# Side-chain recognition between a nanobody and a Listeria DUF1433 protein

The nanobody in this study covers a stretch of β-strands and connecting loops on a DUF1433 domain-containing protein from Listeria. This surface mixes nonpolar side chains with small polar ones and exposed backbone, and acidic residues lie along its margins. Every structure and every change in binding described here comes from computation, not from measurement.

Target sequence: MKHLENRALFNEQKEKVTLYLKHNIPDFKTVTFTNEEFNPIGISIDGYINTDKNLSFTAGKDVKIFSCSDELDKMFKEPRKGYDEILSGLKSYED

Starting nanobody sequence: EVQLVESGGGLVQAGGSLRLSCVASGITVSEGIFAWYRQPPGNERDWVATIARRGTSYADSVKGRFTVSRDNAKNTLYLQMNSLEPEDTATYYCWDNKSNIWGQGTLVTVSS

Folding the sequences together gives this model.
């Protein structure tokens, strides 16, 4: 039971992470997820982008907490948009 | 090898302030997610705060009084504790999300 619920929850969160990366990184091409776990602080999802393990990240629930390597950080466009802000922009475009 | 070493605990009067440090080795604090926990005497370990490169979060009981921060050059995490109350008495631990490693803890005693 818990494994199936956790798998669906992690898949949902991975989609949020992908959207966050895609909107904030002009050179974004691919994401590879390497770990997902439920731990004392909640959800933790690890991965890297563009097939380059040096472009690594760890994200918390709803991308409210995000850490990444220095190399990946340099690829973000500034000012950086949070997941909720990205979602609001998508809804405005739905016309 | 990942190591986390807490320091800065001690005895402080209610209403006082204290700054805890967590020196990390084997990991880079600017690239990870870290948390502070505390264990009051005779109780379970409670979450206090989380810090990442982007974002922080706090337990309701400490919000507005405690601040997490980091110094990337020293590879060190900090917990600034203000307006301390006797209920804040605990052993404080830092924790690394990626390795699931805990520090040894530092004792904070808040007297009334």
């Amino acid at each position: 039971m818990k494994h199936l619920e956790n798998r669906a929850l992690f898949n949902e969160q991975k989609e949020k992470v992908t959207l966050y990366l895609k909107h904030n990184i002009p050179d974004f091409k691919t994401v590879t997820f390497t770990n997902e776990e439920f731990n004392p602080i909640g959800i933790s999802i690890d991965g890297y982008i563009n097939t380059d393990k040096n472009l690594s990240f760890t994200a918390g629930k709803d991308v409210k907490i995000f850490s990444c390597s220095d190399e990946l950080d340099k690829m973000f466009k500034e000012p950086r948009k949070g997941y909720d802000e990205i979602l609001s922009g998508l809804k405005s475009y739905e016309d | 090898e990942v190591q986390l070493v807490e320091s800065g605990g001690g005895l402080v009067q209610a209403g006082g302030s204290l700054r805890l440090s967590c020196v990390a080795s084997g990991i880079t604090v600017s690239e990870g997610i870290f948390a502070w926990y505390r264990q009051p005497p005779g109780n379970e370990r409670d979450w206090v705060a989380t810090i990442a490169r982007r974002g922080t979060s706090y337990a309701d009981s400490v919000k507005g009084r405690f601040t997490v921060s980091r110094d990337n050059a020293k590879n060190t995490l900090y917990l600034q504790m203000n307006s301390l109350e006797p209920e804040d008495t605990a052993t404080y631990y830092c924790w690394d999300n990626k390795s699931n490693i805990w520090g040894q803890g530092t004792l904070v005693t808040v007297s009334s």

Residues are numbered sequentially along each chain, without an antibody numbering scheme. All mutations are in the binder, and each candidate is made from and compared with the parent, the best design so far.

1. The first candidate combines T50I and R54K in CDR2. T50 touches target I65, while R54 pairs its backbone with target F66, lies against F66 and R80, and forms a salt bridge with E78. Computed binding goes down sharply. No reliable pose emerges, and the effects of the two mutations cannot be separated.

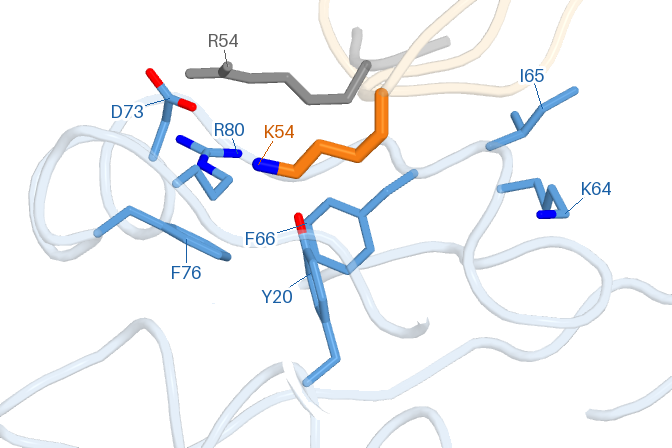
R54K laid onto the parent's pose near target F66, D73 and R80, with the old side chain gray, the new one orange and target residues blue. Each close-up shows one of several predicted models, with close polar atoms joined by dashes; the text follows the consensus of the predictions, so the two can differ.

2. N97D alters a CDR3 residue that hydrogen-bonds to target N39 and S44. The candidate ranks worse. Aspartate keeps those bonds but places a negative charge near target E37, so repulsion is the likely cost.

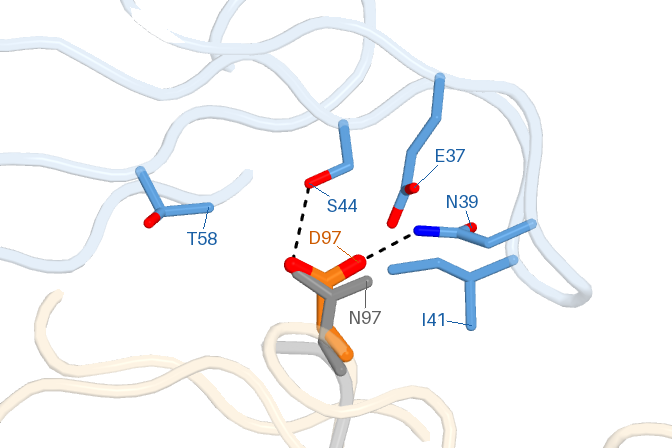
N97D with target E37, N39 and S44.

3. R54K is paired with W95L in CDR3. R54 reaches target F66, E78 and R80, and W95 rests against target N39, P40 and I41. The modelled interaction gets much weaker. The binder shifts, with K54 keeping only the backbone bond to F66 and L95 touching only P40. Either set of lost contacts could be responsible.

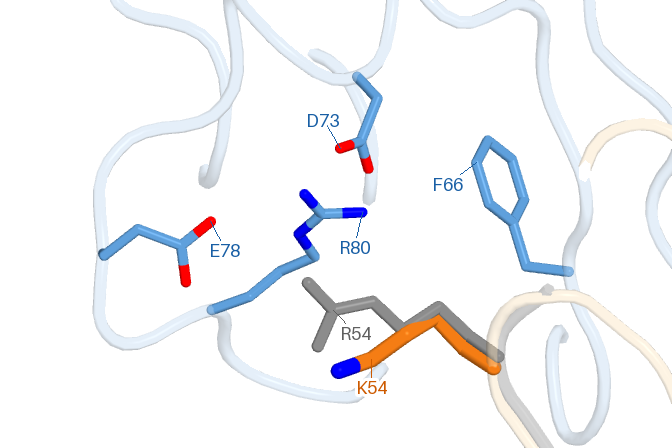
R54K with target F66, D73, E78 and R80.

4. G32Y adds a ring in CDR1, where glycine hydrogen-bonds through its backbone to target S67. Computed binding is essentially unchanged, and the parent stays. The backbone bond survives and the ring finds no partner. Elsewhere, binder I33 gains target I41 while binder T50 loses target I65.

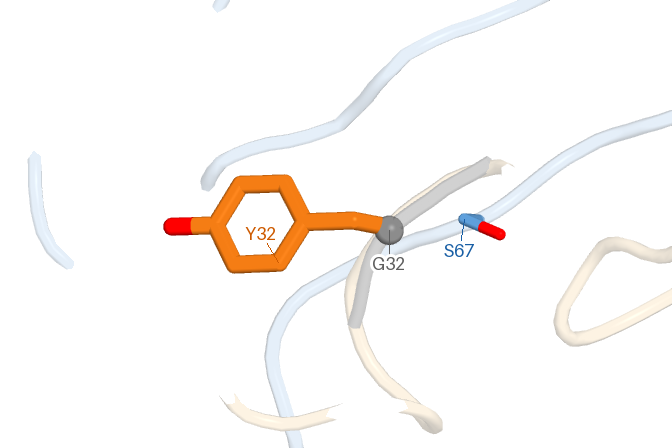
G32Y beside target S67.

5. R53I replaces a CDR2 arginine that forms salt bridges with target D70 and D73 and hydrogen bonds with F66, S67 and C68. The mutation is computed to be strongly unfavorable, leaving no dependable pose. Isoleucine has neither the charge nor the reach to engage the aspartates, which probably explains the loss.

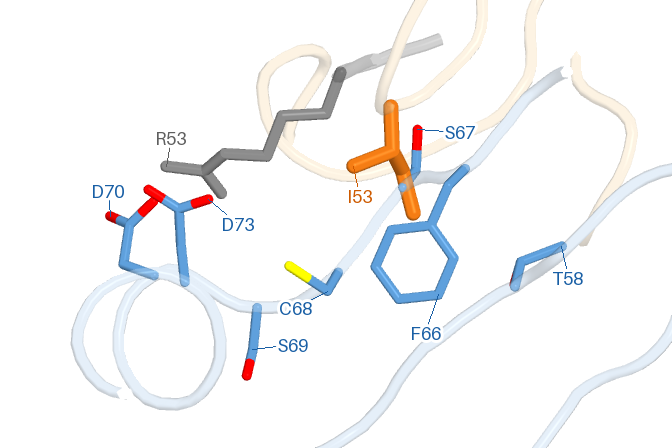
R53I laid onto the parent's pose near target S67, C68, D70 and D73.

6. A52G and R53I together change the alanine lying against target I65 and F66 and the arginine bridging to D70 and D73. This candidate ranks far worse and cannot be placed with confidence. R53I does as much alone, so little can be learned about the glycine.

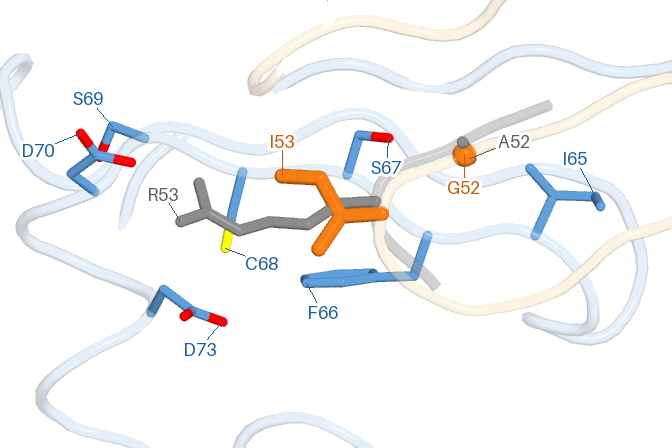
A52G and R53I with target I65, F66, D70 and D73.

7. E31R and I33W both lie in CDR1. E31 touches target C68 and S69 and bonds to the backbone of D70, close to that residue's like charge; I33 contacts target T58 and I65. Computed binding drops steeply, and the pose is uncertain. The bulky tryptophan may crowd the surface, but this pair cannot establish that.

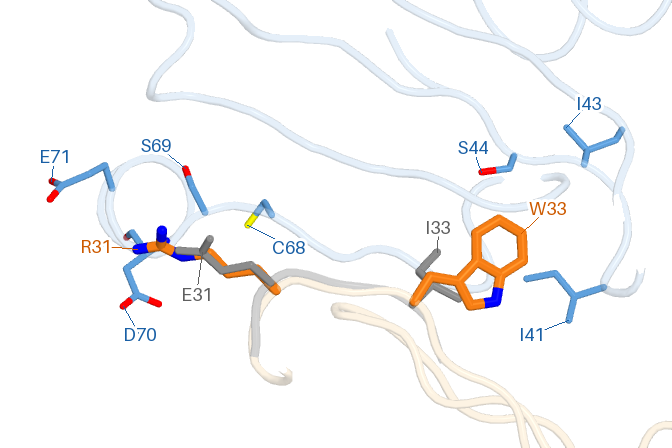
E31R and I33W laid onto the parent's pose near target I41, C68, S69 and D70.

8. S30D changes a CDR1 serine that only grazes target C68 and D70. The modelled interaction becomes far weaker, with no settled pose. A new carboxylate near D70 is a plausible cause, suggesting that even a peripheral position is sensitive to charge.

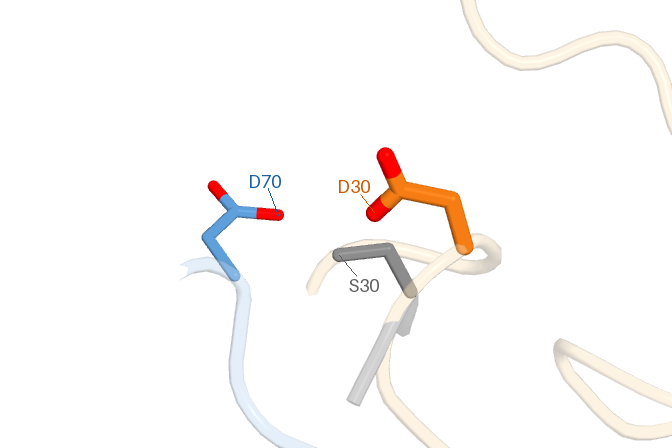
S30D beside target D70.

9. I33S and N97K replace the isoleucine against target T58 and I65 and the asparagine bonded to target N39 and S44. The pair is computed to be very unfavorable, and no trustworthy complex results. Lost nonpolar contact, disrupted hydrogen bonding or both could be the reason.

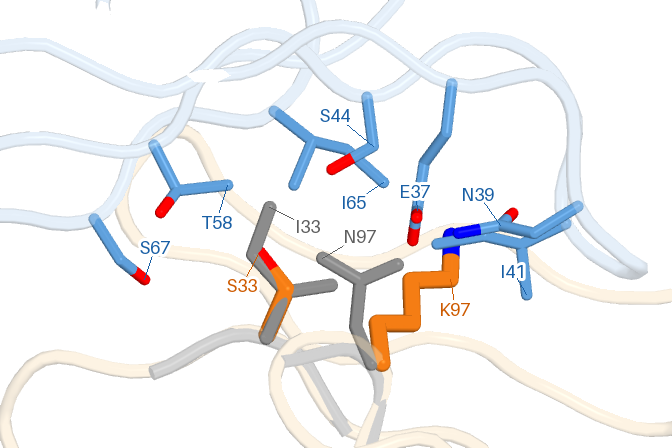
I33S and N97K laid onto the parent's pose near target N39, S44, T58 and I65.

10. S57K in CDR2 accompanies W95L. S57 just brushes target I65, and W95 covers target N39, P40 and I41. Computed binding goes up, and this candidate becomes the parent. K57 now lies against I65 and L95 keeps only P40, while binder N97 settles against N39 and I41 and gives up its bond to S44. Neither mutation can claim the gain alone, but leucine is evidently acceptable here, which casts suspicion on R54K in candidate 3.

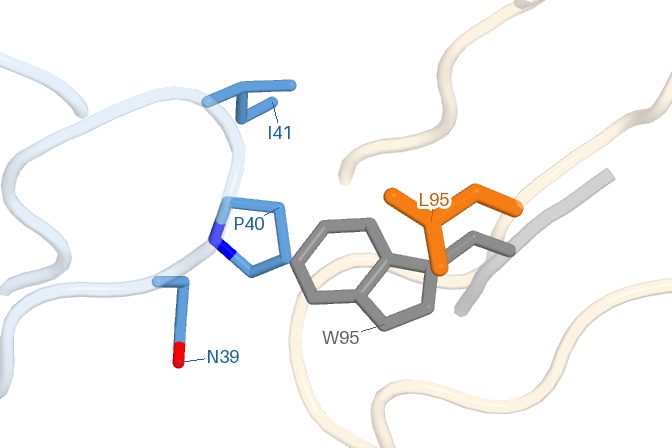
W95L with target N39, P40 and I41.

11. I33F puts an aromatic ring in place of the isoleucine touching target T58 and I65. The candidate ranks much worse and has no convincing pose. Both side chains are nonpolar, so the difficulty is probably the size and shape of the ring.

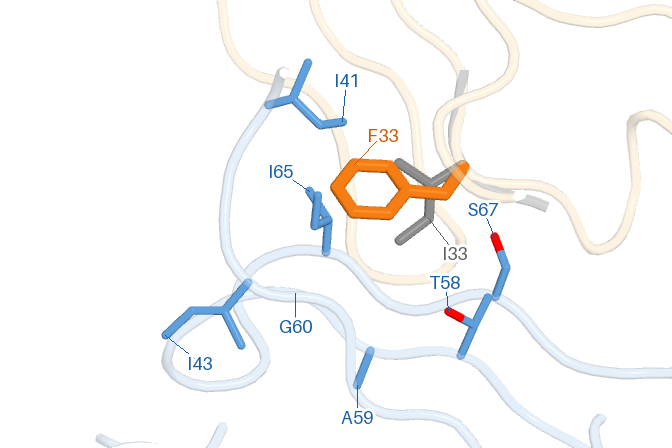
I33F laid onto the parent's pose near target T58, A59 and I65.

12. N97K is tried alone, where the parent's asparagine touches and hydrogen-bonds to target N39 and I41. Computed binding goes down markedly, and the binder's position is unresolved. With aspartate also unfavorable, the site appears to prefer a compact, neutral amide to either charge.

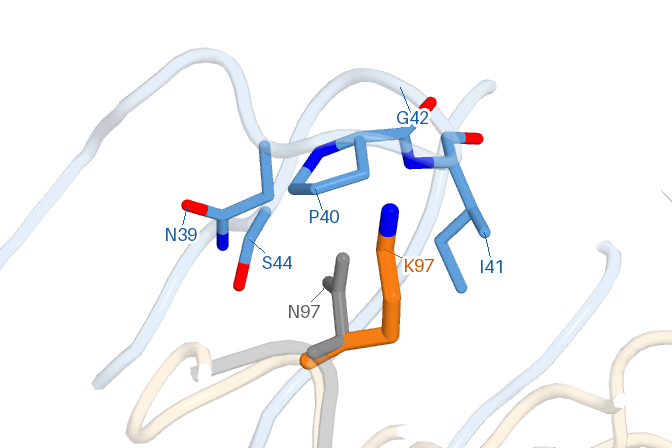
N97K laid onto the parent's pose near target N39, I41 and S44.

13. E31R, on its own, reverses the charge of a residue touching target C68 and S69 near D70. The modelled interaction gets stronger, and the mutation is carried forward. In a shifted pose, R31 retains C68 and S69 and hydrogen-bonds to target S56 and the C68 backbone. Binder R54 also gains target F76 and the E78 backbone. Relief of repulsion and the new bonds probably both help, and I33W now looks the likelier problem in candidate 7.

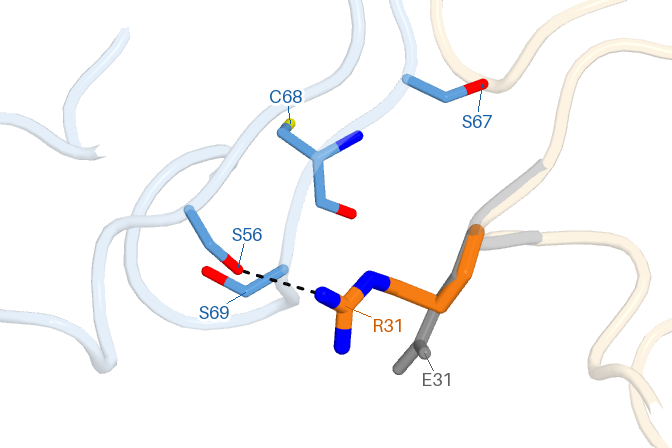
E31R with target S56, C68 and S69, the old binder laid onto the new pose.

14. T50F enlarges the CDR2 threonine that touches target I65. It is computed to be highly unfavorable, with no credible pose. There may be too little room for a ring; the earlier isoleucine also fared poorly, though alongside R54K.

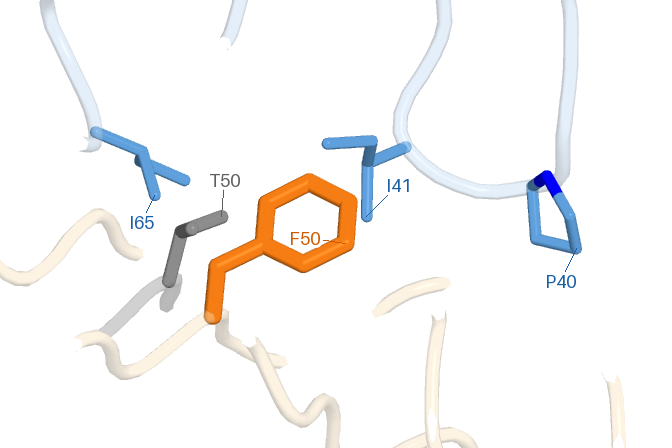
T50F with target P40, I41 and I65.

15. R54G removes a side chain that now lies against target F66, F76 and R80 and forms a salt bridge with D73. Computed binding falls heavily, and the pose is no longer well defined. Both lysine candidates also rank poorly, so arginine's length and flat guanidinium group may matter beyond its charge.

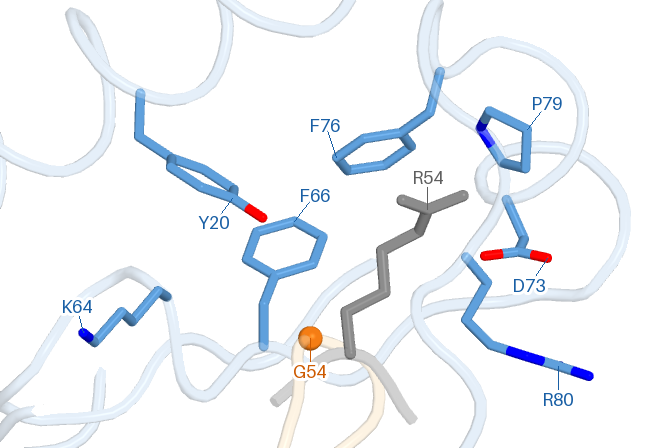
R54G laid onto the parent's pose near target F66, D73, F76 and R80.

16. A52R introduces a long, charged side chain where alanine meets target I65 and F66. The result ranks far below the parent and lacks a reliable pose. A space suited to a methyl group probably cannot hold arginine.

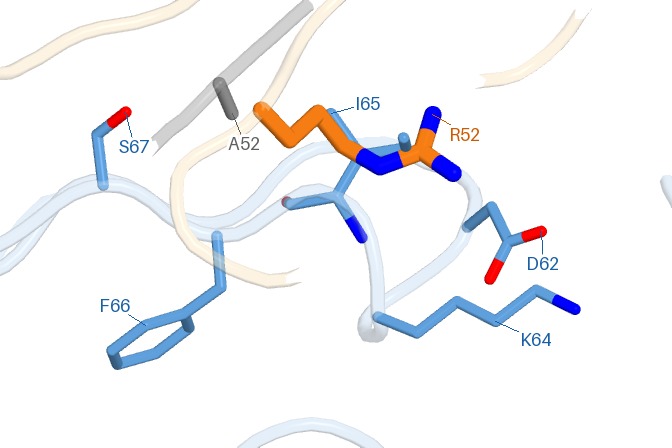
A52R laid onto the parent's pose near target K64, I65 and F66.

17. G32Y returns in a parent carrying R31, K57 and L95, with the glycine backbone still bonded to target S67. The candidate ranks better and becomes the parent. Y32 makes only that same bond, but the binder shifts: R31 gives up target S69 and the C68 backbone, lies against S56 and F57, and bonds to the F57 backbone. The benefit is probably indirect, and the contrast with candidate 4 suggests that it depends on the surrounding sequence.

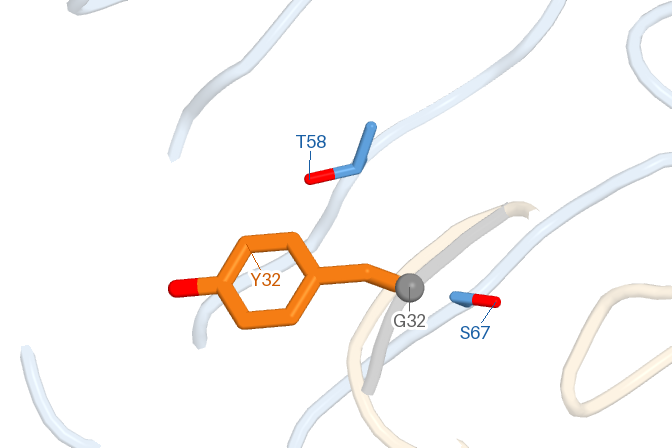
G32Y with target T58 and S67.

18. R31Y replaces the arginine that hydrogen-bonds to target S56, T58 and the F57 backbone and touches C68. The modelled interaction weakens greatly. The pose moves, leaving Y31 against target C68 and S69 with a backbone bond to S67. Losing the bonds along the S56–T58 strand, which glutamate also lacks, is the likely cost.

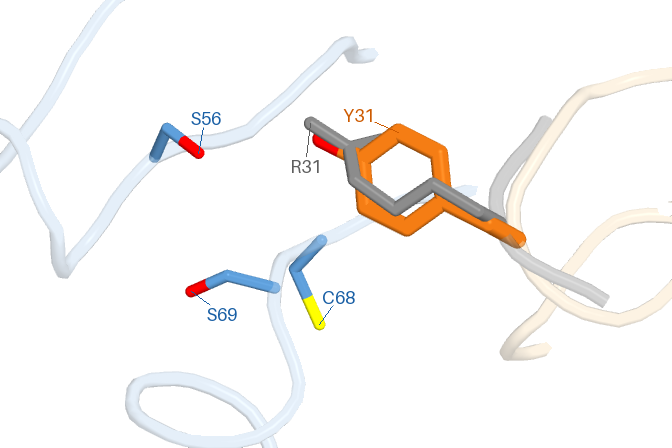
R31Y with target S56, C68 and S69, the old binder laid onto the new pose.

19. I33S, this time alone, shortens the side chain lying across target T58, A59 and I65. Computed binding goes down severely, and no pose is secure. Serine probably leaves this patch uncovered, whereas the aromatic replacements seem too large for it.

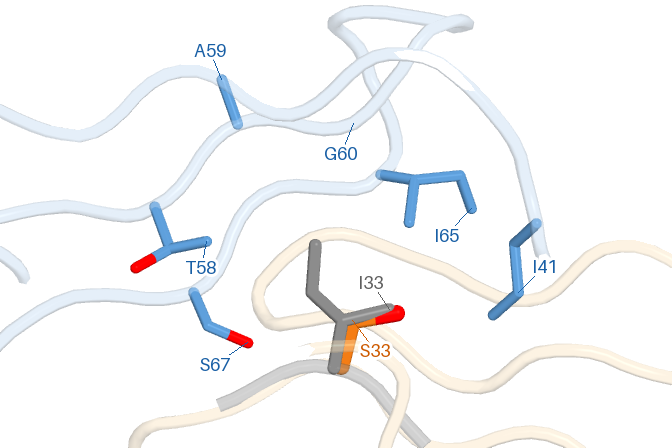
I33S laid onto the parent's pose near target T58, A59 and I65.

The best design is candidate 17, which carries E31R, G32Y, S57K and W95L. It ranks far better than the starting nanobody, and its interface is predicted with confidence.

Final nanobody sequence: EVQLVESGGGLVQAGGSLRLSCVASGITVSRYIFAWYRQPPGNERDWVATIARRGTKYADSVKGRFTVSRDNAKNTLYLQMNSLEPEDTATYYCLDNKSNIWGQGTLVTVSS

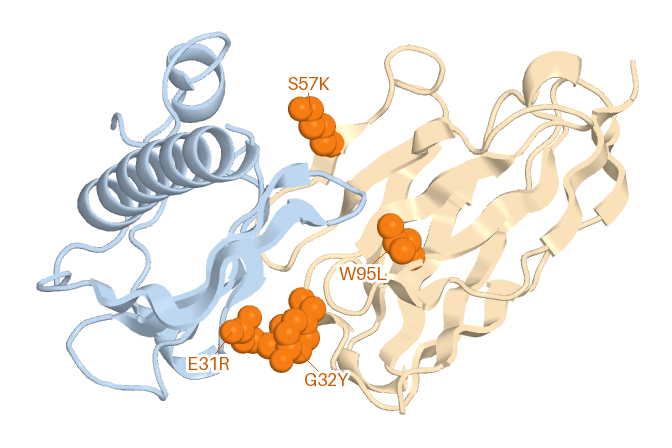
The final complex, with the target pale blue, the binder pale orange and the side chains that differ from the start as orange spheres.

The predictions favor arginine at binder positions 53 and 54, where it pairs with target D70 and D73 while the binder's backbone bonds to F66 and S67. They also favor arginine at 31, donating hydrogen bonds to the target's S56–T58 strand. Around target I65, close fit appears to count most: isoleucine at binder position 33, alanine at 52 and threonine at 50.

At the target's N39–I41 segment, the models prefer neutral asparagine at binder position 97 and accept leucine at 95. Binder K98 forms salt bridges with target E37 and D46, though its contribution is untested. Tyrosine at 32 helps only in the later background, and lysine at 57 is favored only as part of a pair. The predictions argue against acidic side chains near target E37 or D70, bulky replacements at binder positions 33, 50 and 52, serine at 33, lysine at 97, and giving up the arginines at 31, 53 or 54.